The surface this binder covers lies on a bacterial WGR domain-containing protein, where a glycine-rich strand runs beside a helix and the loop leading into it. The strand offers backbone groups for hydrogen bonding, and the side chains around it are a mix of hydrophobic, polar and charged.

The target sequence: MKLYKRIDSAIHFWETWDINEKKGAIHKGIVGKRGEYREVSSKLFSSFRKEIQKEIDDYCKDGYQEVEIEDHSTLLIEFLVDGMGTKEDVEKRTRLQDKMDDVLGWTGLGHCDGGSIGSGTMEVCCYVIDFETAKSVIQESLKNTEFSNYTRIFEEIEEYDEE

The starting design, a 64-residue minibinder: MSKSRLSDEQIKEAYLEAREEFLKTGKPVLIVVKIGDVTLYVEAEGSRSFMRFYFSRFRSARRR

Predicted complex (target, then binder):
């Protein structure tokens, strides 16, 4: 579960996930920064899920809310390839997808899933809460890596009306 | 790491299968690979001279 609230010029996030049957994680902060991580463990008479649910309820009362996937910005990272690409290109795209999912997850920006290859390019597709913040964080994370040769990082504009 | 449950080999095999099928028929291709809880969608479209492949873990929100 991920919750967001705009406070002044920043977006704040709060998220939680299960670590195992006895522990859950809480990760919170300002979108674009690594934030703060802590764990909640079950005790003899108190489950971590009850403790976390109380915190969920408190954050929702404070105006935090979920953001639907269709309300995310679609961010594409583009590389040149030869024609339909090679096995090495597909492998590179997969490594980039994993790296971006990690970078975007730990900064509260979103997640990375999907992409394309062919017609002279390959792309990794990310879904992000704020495009400009995500682009900046991504550019910094790709410096001095095998991925530094991207041609552009851009937003795919989706239709506003889906009726 | 744990968010990508499909191996690189499985992704490459799905890509190569979609490519070969598209080159044979010239028609849009969808390959669905299921490994446990993870589903990979590999879509191919275009023409024989201008082909593009799309990969996602959920069916193409991008292609509405």
């Amino acid at each position: 579960m991920k919750l967001y609230k705009r406070i002044d010029s920043a977006i704040h996030f709060w998220e939680t996930w299960d670590i195992n049957e006895k522990k859950g994680a809480i990760h919170k902060g300002i979108v674009g920064k690594r934030g703060e991580y802590r764990e909640v463990s079950s005790k003899l008479f108190s489950s971590f899920r009850k403790e976390i649910q109380k915190e969920i309820d408190d954050y929702c009362k404070d105006g935090y809310q979920e953001v639907e996937i269709e309300d995310h910005s679609t961010l594409l990272i583009e590389f040149l390839v030869d024609g339909m690409g090679t096995k090495e290109d597909v492998e590179k795209r997969t490594r980039l997808q994993d790296k971006m999912d990690d970078v975007l997850g730990w900064t509260g920006l979103g997640h990375c899933d999907g992409g394309s290859i062919g017609s002279g390019t390959m792309e990794v597709c990310c879904y992000v809460i704020d495009f400009e913040t995500a682009k900046s964080v991504i550019q910094e994370s790709l410096k001095n890596t095998e991925f530094s040769n991207y041609t552009r990082i851009f937003e795919e504009i989706e239709e506003y009306d889906e009726e | 790491m744990s968010k990508s449950r499909l191996s690189d080999e499985q992704i490459k095999e799905a890509y190569l299968e979609a490519r070969e099928e598209f080159l044979k028929t010239g028609k849009p291709v969808l390959i669905v690979v299921k490994i446990g809880d993870v589903t990979l969608y590999v879509e191919a479209e275009g023409s024989r001279s201008f082909m593009r492949f799309y990969f996602s873990r959920f069916r193409s929100a991008r292609r509405r």

All structures and binding effects here, however plausible, are computed predictions rather than measurements. Each trial mutates the binder and compares it with the reference, the best design so far. The first reference is the starting design, which has no reliable placement on the target.

Trial 1 makes two mutations in the binder's third strand, F53H and F55I, and the variant is predicted to lose affinity. One phenylalanine becomes a more polar ring and the other a smaller, branched side chain. Neither design docks convincingly, so contacts cannot explain the loss, and both mutations are dropped.

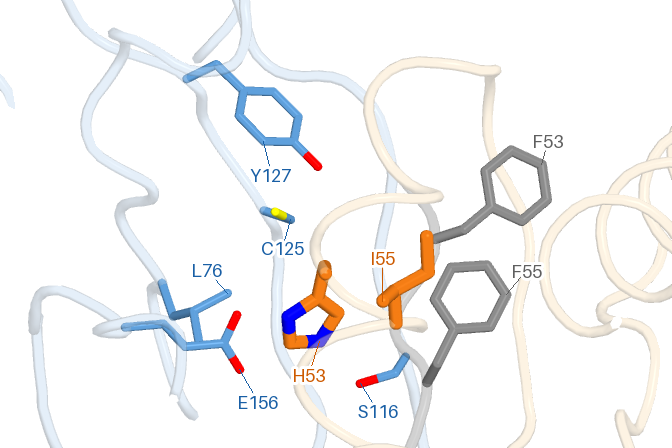
F53H and F55I near target S116, C125 and Y127, with the old binder laid onto the new pose; old side chains are gray, new ones orange and target residues blue. Each close-up shows one of several predicted models, with close polar atoms joined by dashes; some don't hold up in repeat predictions, and the text doesn't count them.

In trial 2, the F53I variant shows essentially unchanged predicted binding. The position stays hydrophobic, but the binder's placement is still too uncertain to interpret. The starting design remains the reference.

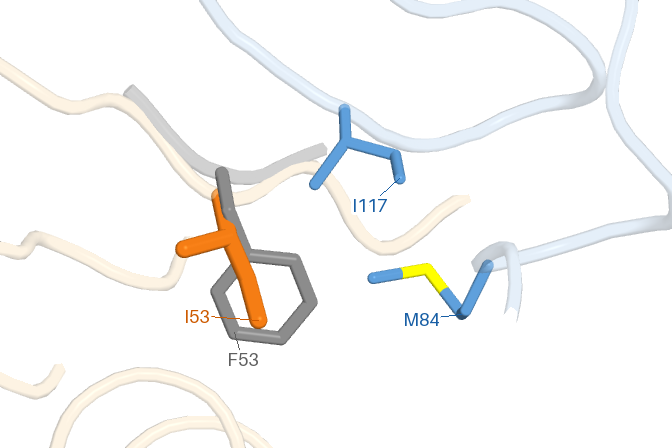
F53I beside target M84 and I117.

After M51P and F58R in trial 3, the binder is expected to hold on more tightly than the reference does. A defined pose appears, with binder P51, in the third strand, resting against target M84. Binder R58, in the following loop, makes no lasting contact. Proline may steady the strand by restricting its backbone, though neither mutation is tested alone. Both carry forward into the new reference.

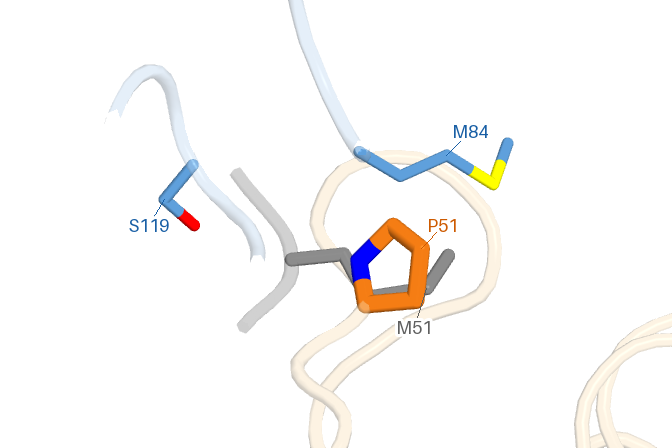
M51P beside target M84 and S119.

Trial 4 brings F55E, and the modelled binding is far looser. In the reference, binder F55 nestles against target V90, R93, S116 and I117, while its backbone hydrogen-bonds to that of target G115. With glutamate, no dependable pose remains, probably because a charged group is a poor substitute for a ring packed between helix and strand. F55 stays.

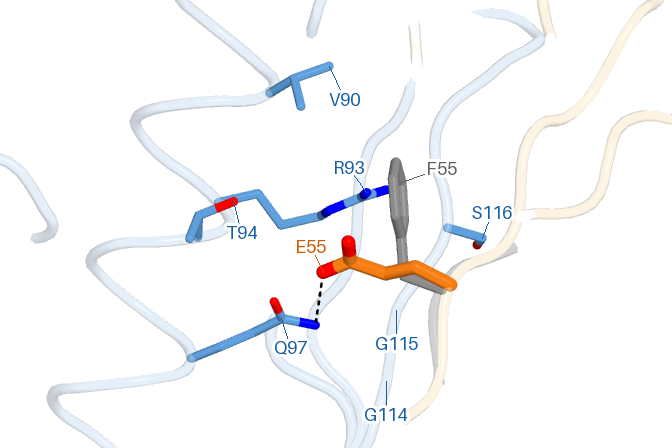
F55E among target V90, R93, G115 and S116.

Under K3W in trial 5, the computed affinity hardly moves. Binder K3, in the N-terminal loop, has no consistent partner, and tryptophan only grazes target D101. Elsewhere, binder R19 gains a hydrogen bond to the backbone of target G85, with no evident benefit. The mutation is not kept.

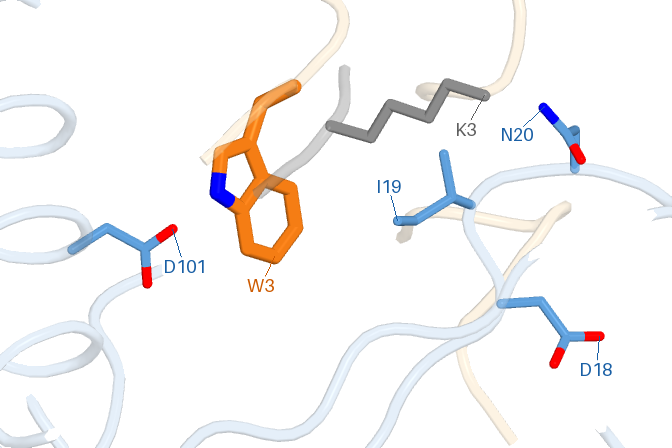
K3W near target D18, I19, N20 and D101.

Trial 6's R52E variant is predicted to lose affinity. Binder R52, in the third strand, lies along target S116, I117 and G118, hydrogen-bonding to S116, T121 and the G118 backbone. Glutamate is shorter, oppositely charged and unable to donate those bonds, which may be why the pose becomes uncertain. The reference keeps its arginine.

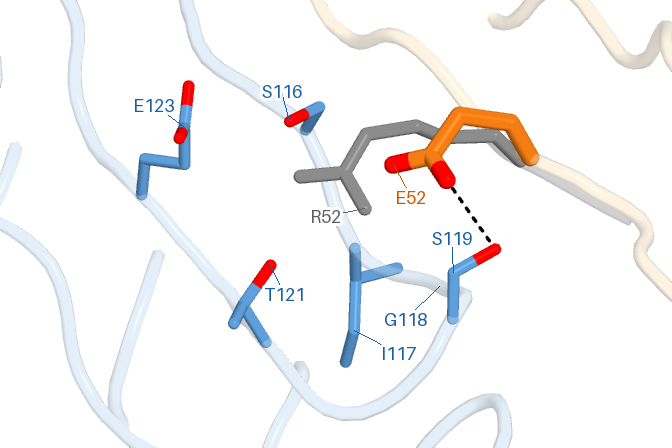
R52E beside target S116, G118, T121 and E123.

In trial 7, the variant with R19Y and F50Y shows reduced predicted binding. Locally little changes: binder position 19, in the first helix, still leans on target M84, and loop position 50 still brushes target S119. The pose shifts, however. Binder F55 loses touch with target V90, and binder R57 trades its backbone pairing with target D113 for a different hydrogen bond to that residue. Either mutation could be responsible, and neither is kept.

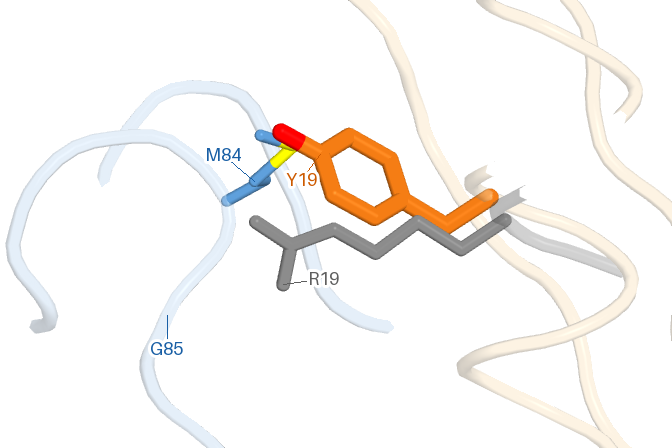
R19Y beside target M84 and G85.

After L16F and F55K in trial 8, the binder is expected to hold on far more loosely than the reference does. Binder L16, in the first helix, touches target K87 in the reference, but the variant cannot be placed reliably. A charge replacing the F55 ring is the likely problem, as with F55E, although the bulkier F16 may contribute. Both are discarded.

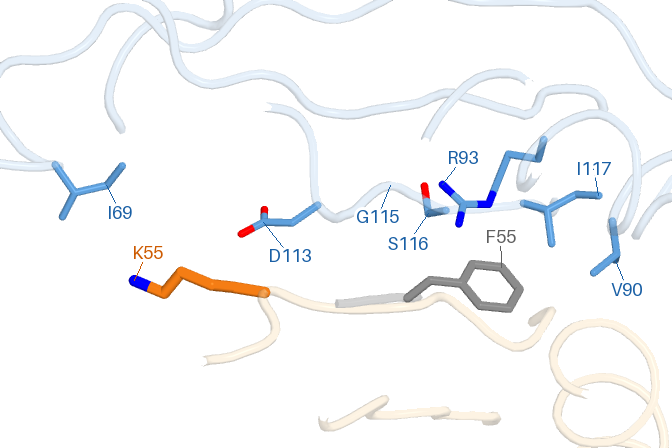
F55K, with the variant laid onto the earlier design's pose, among target V90, R93, S116 and I117.

With R52N in trial 9, the modelled binding is looser. Asparagine can donate hydrogen bonds, but it probably lacks the reach to lie along the target strand and engage both S116 and T121. No clear pose emerges, and the reference stands.

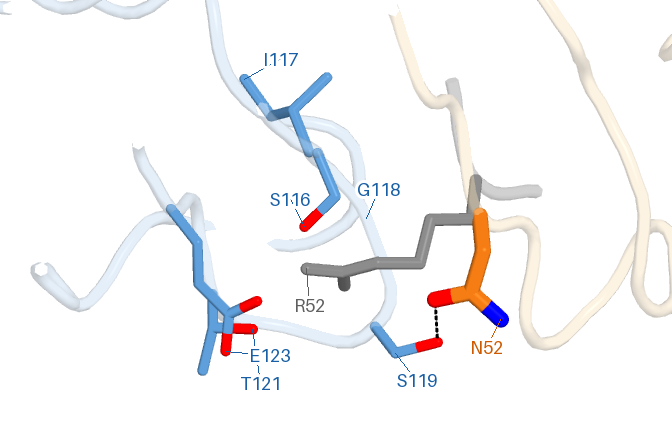
R52N beside target S116, G118 and T121.

Under R63E in trial 10, the computed affinity stays about level. Binder R63, in the C-terminal tail, only skims target W17, and glutamate finds no regular partner. So peripheral a position seems indifferent to charge reversal. The reference is unchanged.

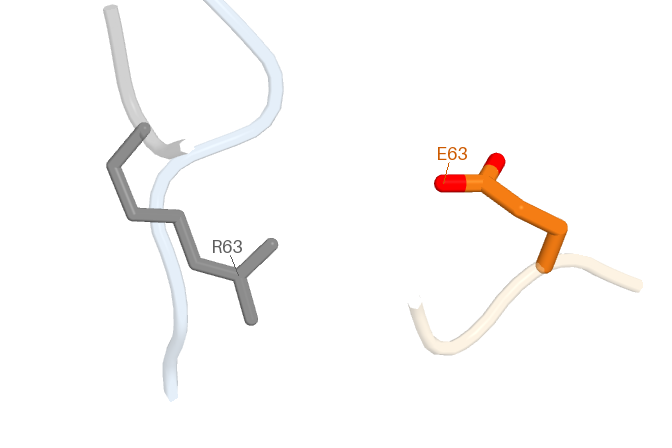
R63E, with the old binder laid onto the new pose and no target residue close enough to draw.

Trial 11's F53Y variant is predicted to lose a great deal of affinity. Binder F53 sits against target M84 and I117 and pairs its backbone with that of I117. Tyrosine adds only a hydroxyl, yet the pose is no longer trustworthy. These hydrophobic neighbors may leave the hydroxyl without room or a bonding partner. The mutation is dropped.

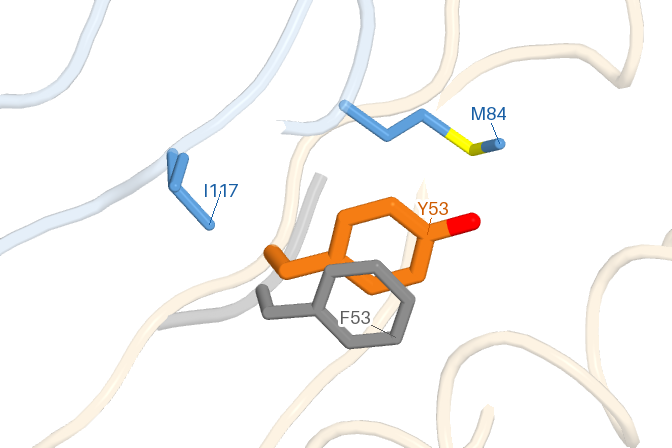
F53Y beside target M84 and I117.

In trial 12, the F55Y variant shows reduced predicted binding. The loss is smaller than with glutamate, perhaps because the ring survives, but the docking still becomes uncertain. The site by target V90 and I117 appears to prefer a wholly nonpolar ring, and the reference retains phenylalanine.

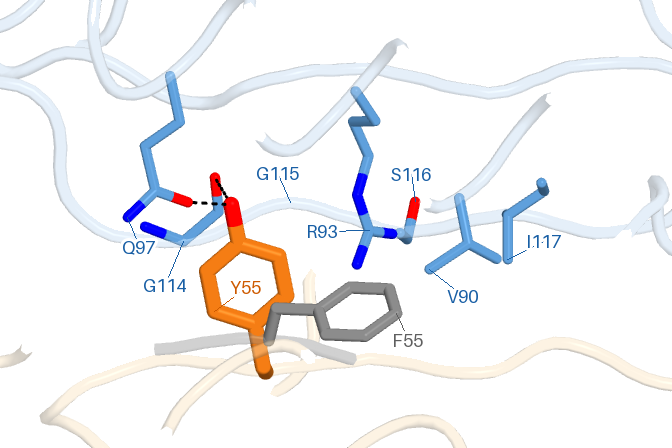
F55Y among target V90, R93, Q97 and I117.

After R52Y in trial 13, the binder's expected grip is far looser than the reference's. A rigid, neutral ring probably cannot follow the target strand from S116 to G118 or reproduce arginine's hydrogen bonds. The variant has no settled pose and is set aside.

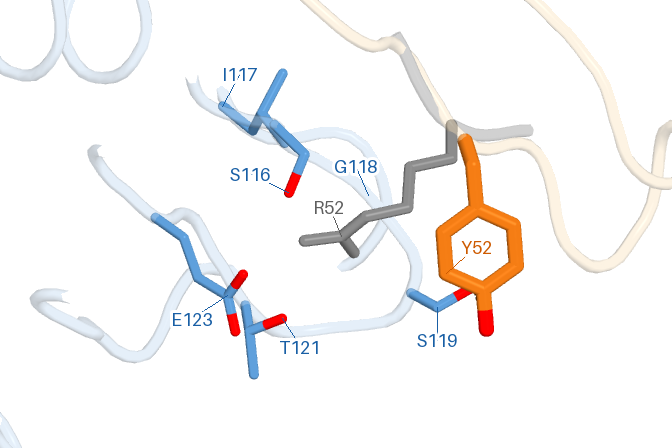
R52Y beside target S116, I117, G118 and T121.

Trial 14 combines R52I with F55Y, and the modelled binding is far looser. Isoleucine has no side-chain donor for target S116 or T121, tyrosine adds polarity where F55 meets target V90, and the placement becomes unreliable. Because F55Y alone costs less, R52I appears to add harm of its own. Neither is kept.

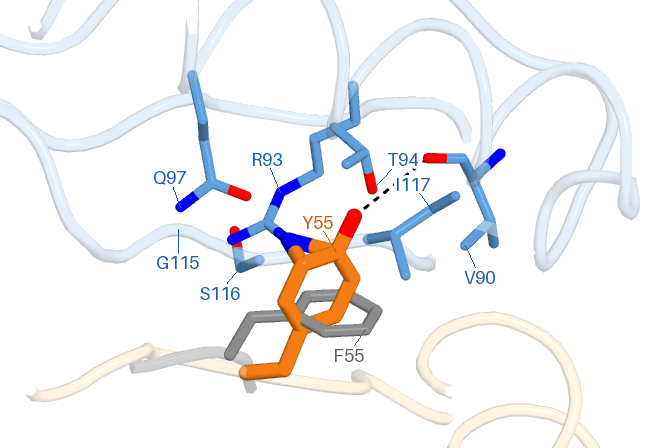
F55Y among target V90, R93, T94 and I117.

Under L6R and R52I in trial 15, the computed affinity moves downward. Binder L6, in the N-terminal loop, has no persistent target contact, so losing R52's hydrogen bonds is the likelier cause. Without a credible pose or either single mutant, that remains an inference. The reference stands.

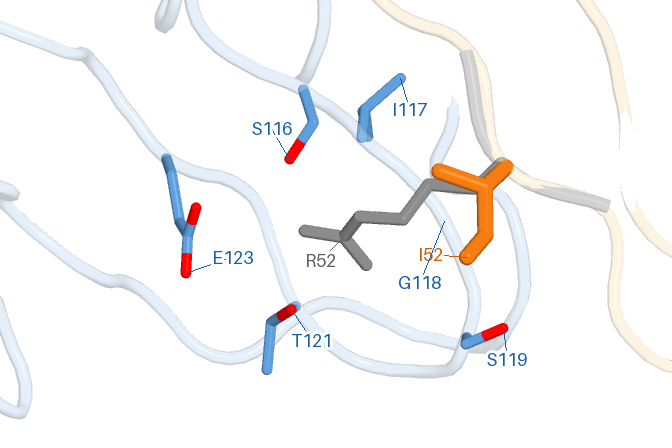
R52I beside target S116, G118 and T121.

Trial 16 applies F53I to the current reference, and the variant is predicted to gain affinity. Isoleucine keeps the contact with target M84 and the backbone bond to target I117, while giving up packing against I117. Binder P51 now pairs its backbone with that of target S119, and binder Y15 and R19 hydrogen-bond to the backbone of target G85. In exchange, binder I11 leaves target T94, and binder R57 loses its backbone pairing with target D113.

The smaller hydrophobic side chain may let the binder settle closer to the target's loops. The same mutation makes little difference in trial 2, suggesting that its benefit depends on the pose that comes with M51P and F58R. This variant becomes the reference.

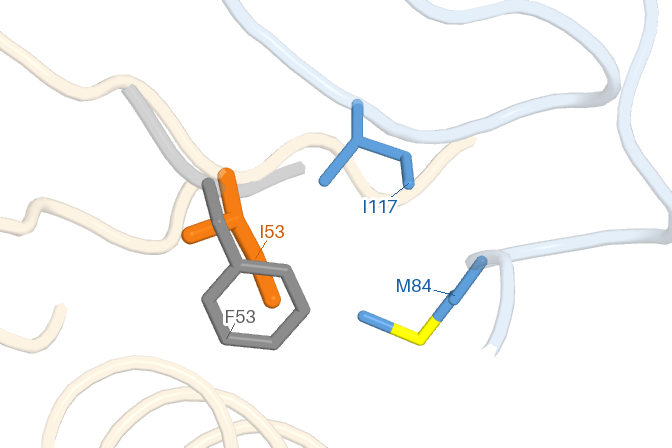
F53I beside target M84 and I117.

In trial 17, the K12W variant shows improved predicted binding. Binder K12, in the first helix, touches target K87 and forms a salt bridge with target E91. Tryptophan gives up that bridge and spreads over target T86, K87 and V90, where its broad ring plausibly buries more surface. Binder E9 gains a salt bridge with target K87, binder D8 meets target E91, and binder I11 returns to target T94. Meanwhile, binder Y15 loses its contacts with target G85 and I117, and binder L16 leaves target K87. K12W joins the reference.

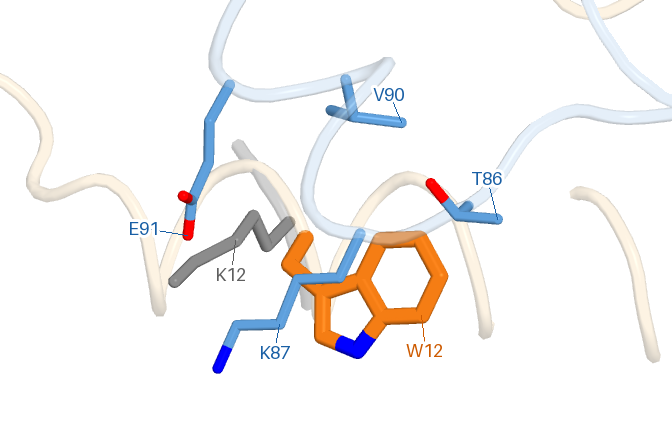
K12W among target T86, K87, V90 and E91.

After D8Y and W12D in trial 18, the binder is expected to hold on more loosely than the reference does. Tyrosine at binder position 8, also in the first helix, removes a negative charge near target E91 and rests on target T94 and R95. But binder D12 puts another negative charge beside E91 and lacks tryptophan's contacts with target T86 and V90. Binder E9 also loses its salt bridge.

Binder Y15 regains target I117, and binder P51 gains hydrogen bonding to target S119, apparently without compensating. W12D is the likelier culprit, though the mutations are not tested separately. Both are dropped.

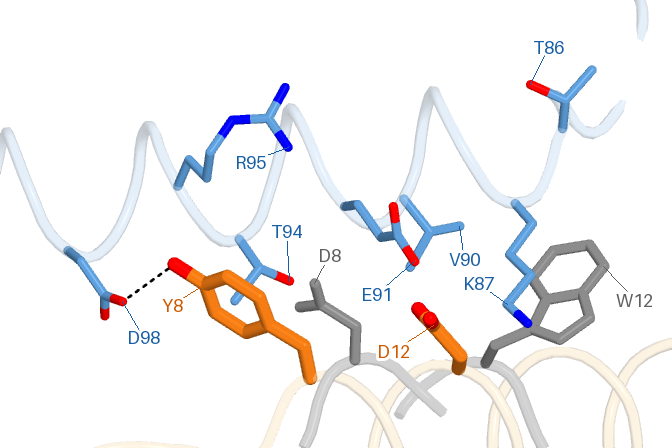
W12D and D8Y among target K87, V90, E91, T94 and R95.

The best design in the series is therefore the trial 17 variant, carrying K12W, M51P, F53I and F58R. Its predicted binding is far better than the starting design's, and its interface is modelled with confidence.

Its sequence: MSKSRLSDEQIWEAYLEAREEFLKTGKPVLIVVKIGDVTLYVEAEGSRSFPRIYFSRRRSARRR

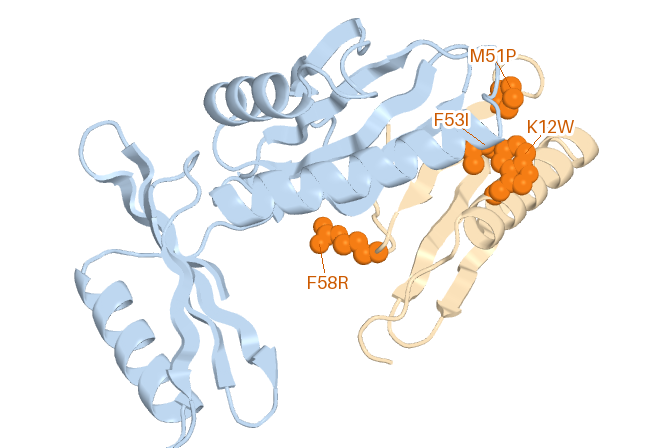
The whole final complex, with the target pale blue, the binder pale orange and side chains that differ from the start as orange spheres.

For this target, the predictions favor a binder strand that pairs backbone to backbone with target D113, G115 and I117, alongside a helix covering the target's loop and helix from M84 to T94. On the binder strand, they favor phenylalanine at 55 against target V90 and R93, and a long hydrogen-bond donor, arginine, at 52, which in the final design also forms a salt bridge with target E123. Compact hydrophobic residues suit target M84: isoleucine at 53 and proline at 51, the latter tested only together with F58R.

On the binder helix, they favor a broad aromatic side chain at 12, with Y15 and R19 meeting target M84. Salt bridges complete the modelled interface, linking binder E9 to target K87, binder R5 and R57 to target D98, and binder R62 to target E158. The mutations at binder positions 3 and 63 matter little. The predictions argue against a charge at 55, an added hydroxyl at 53 or 55, every tested replacement for R52 and, probably, an acidic residue at 12 facing target E91.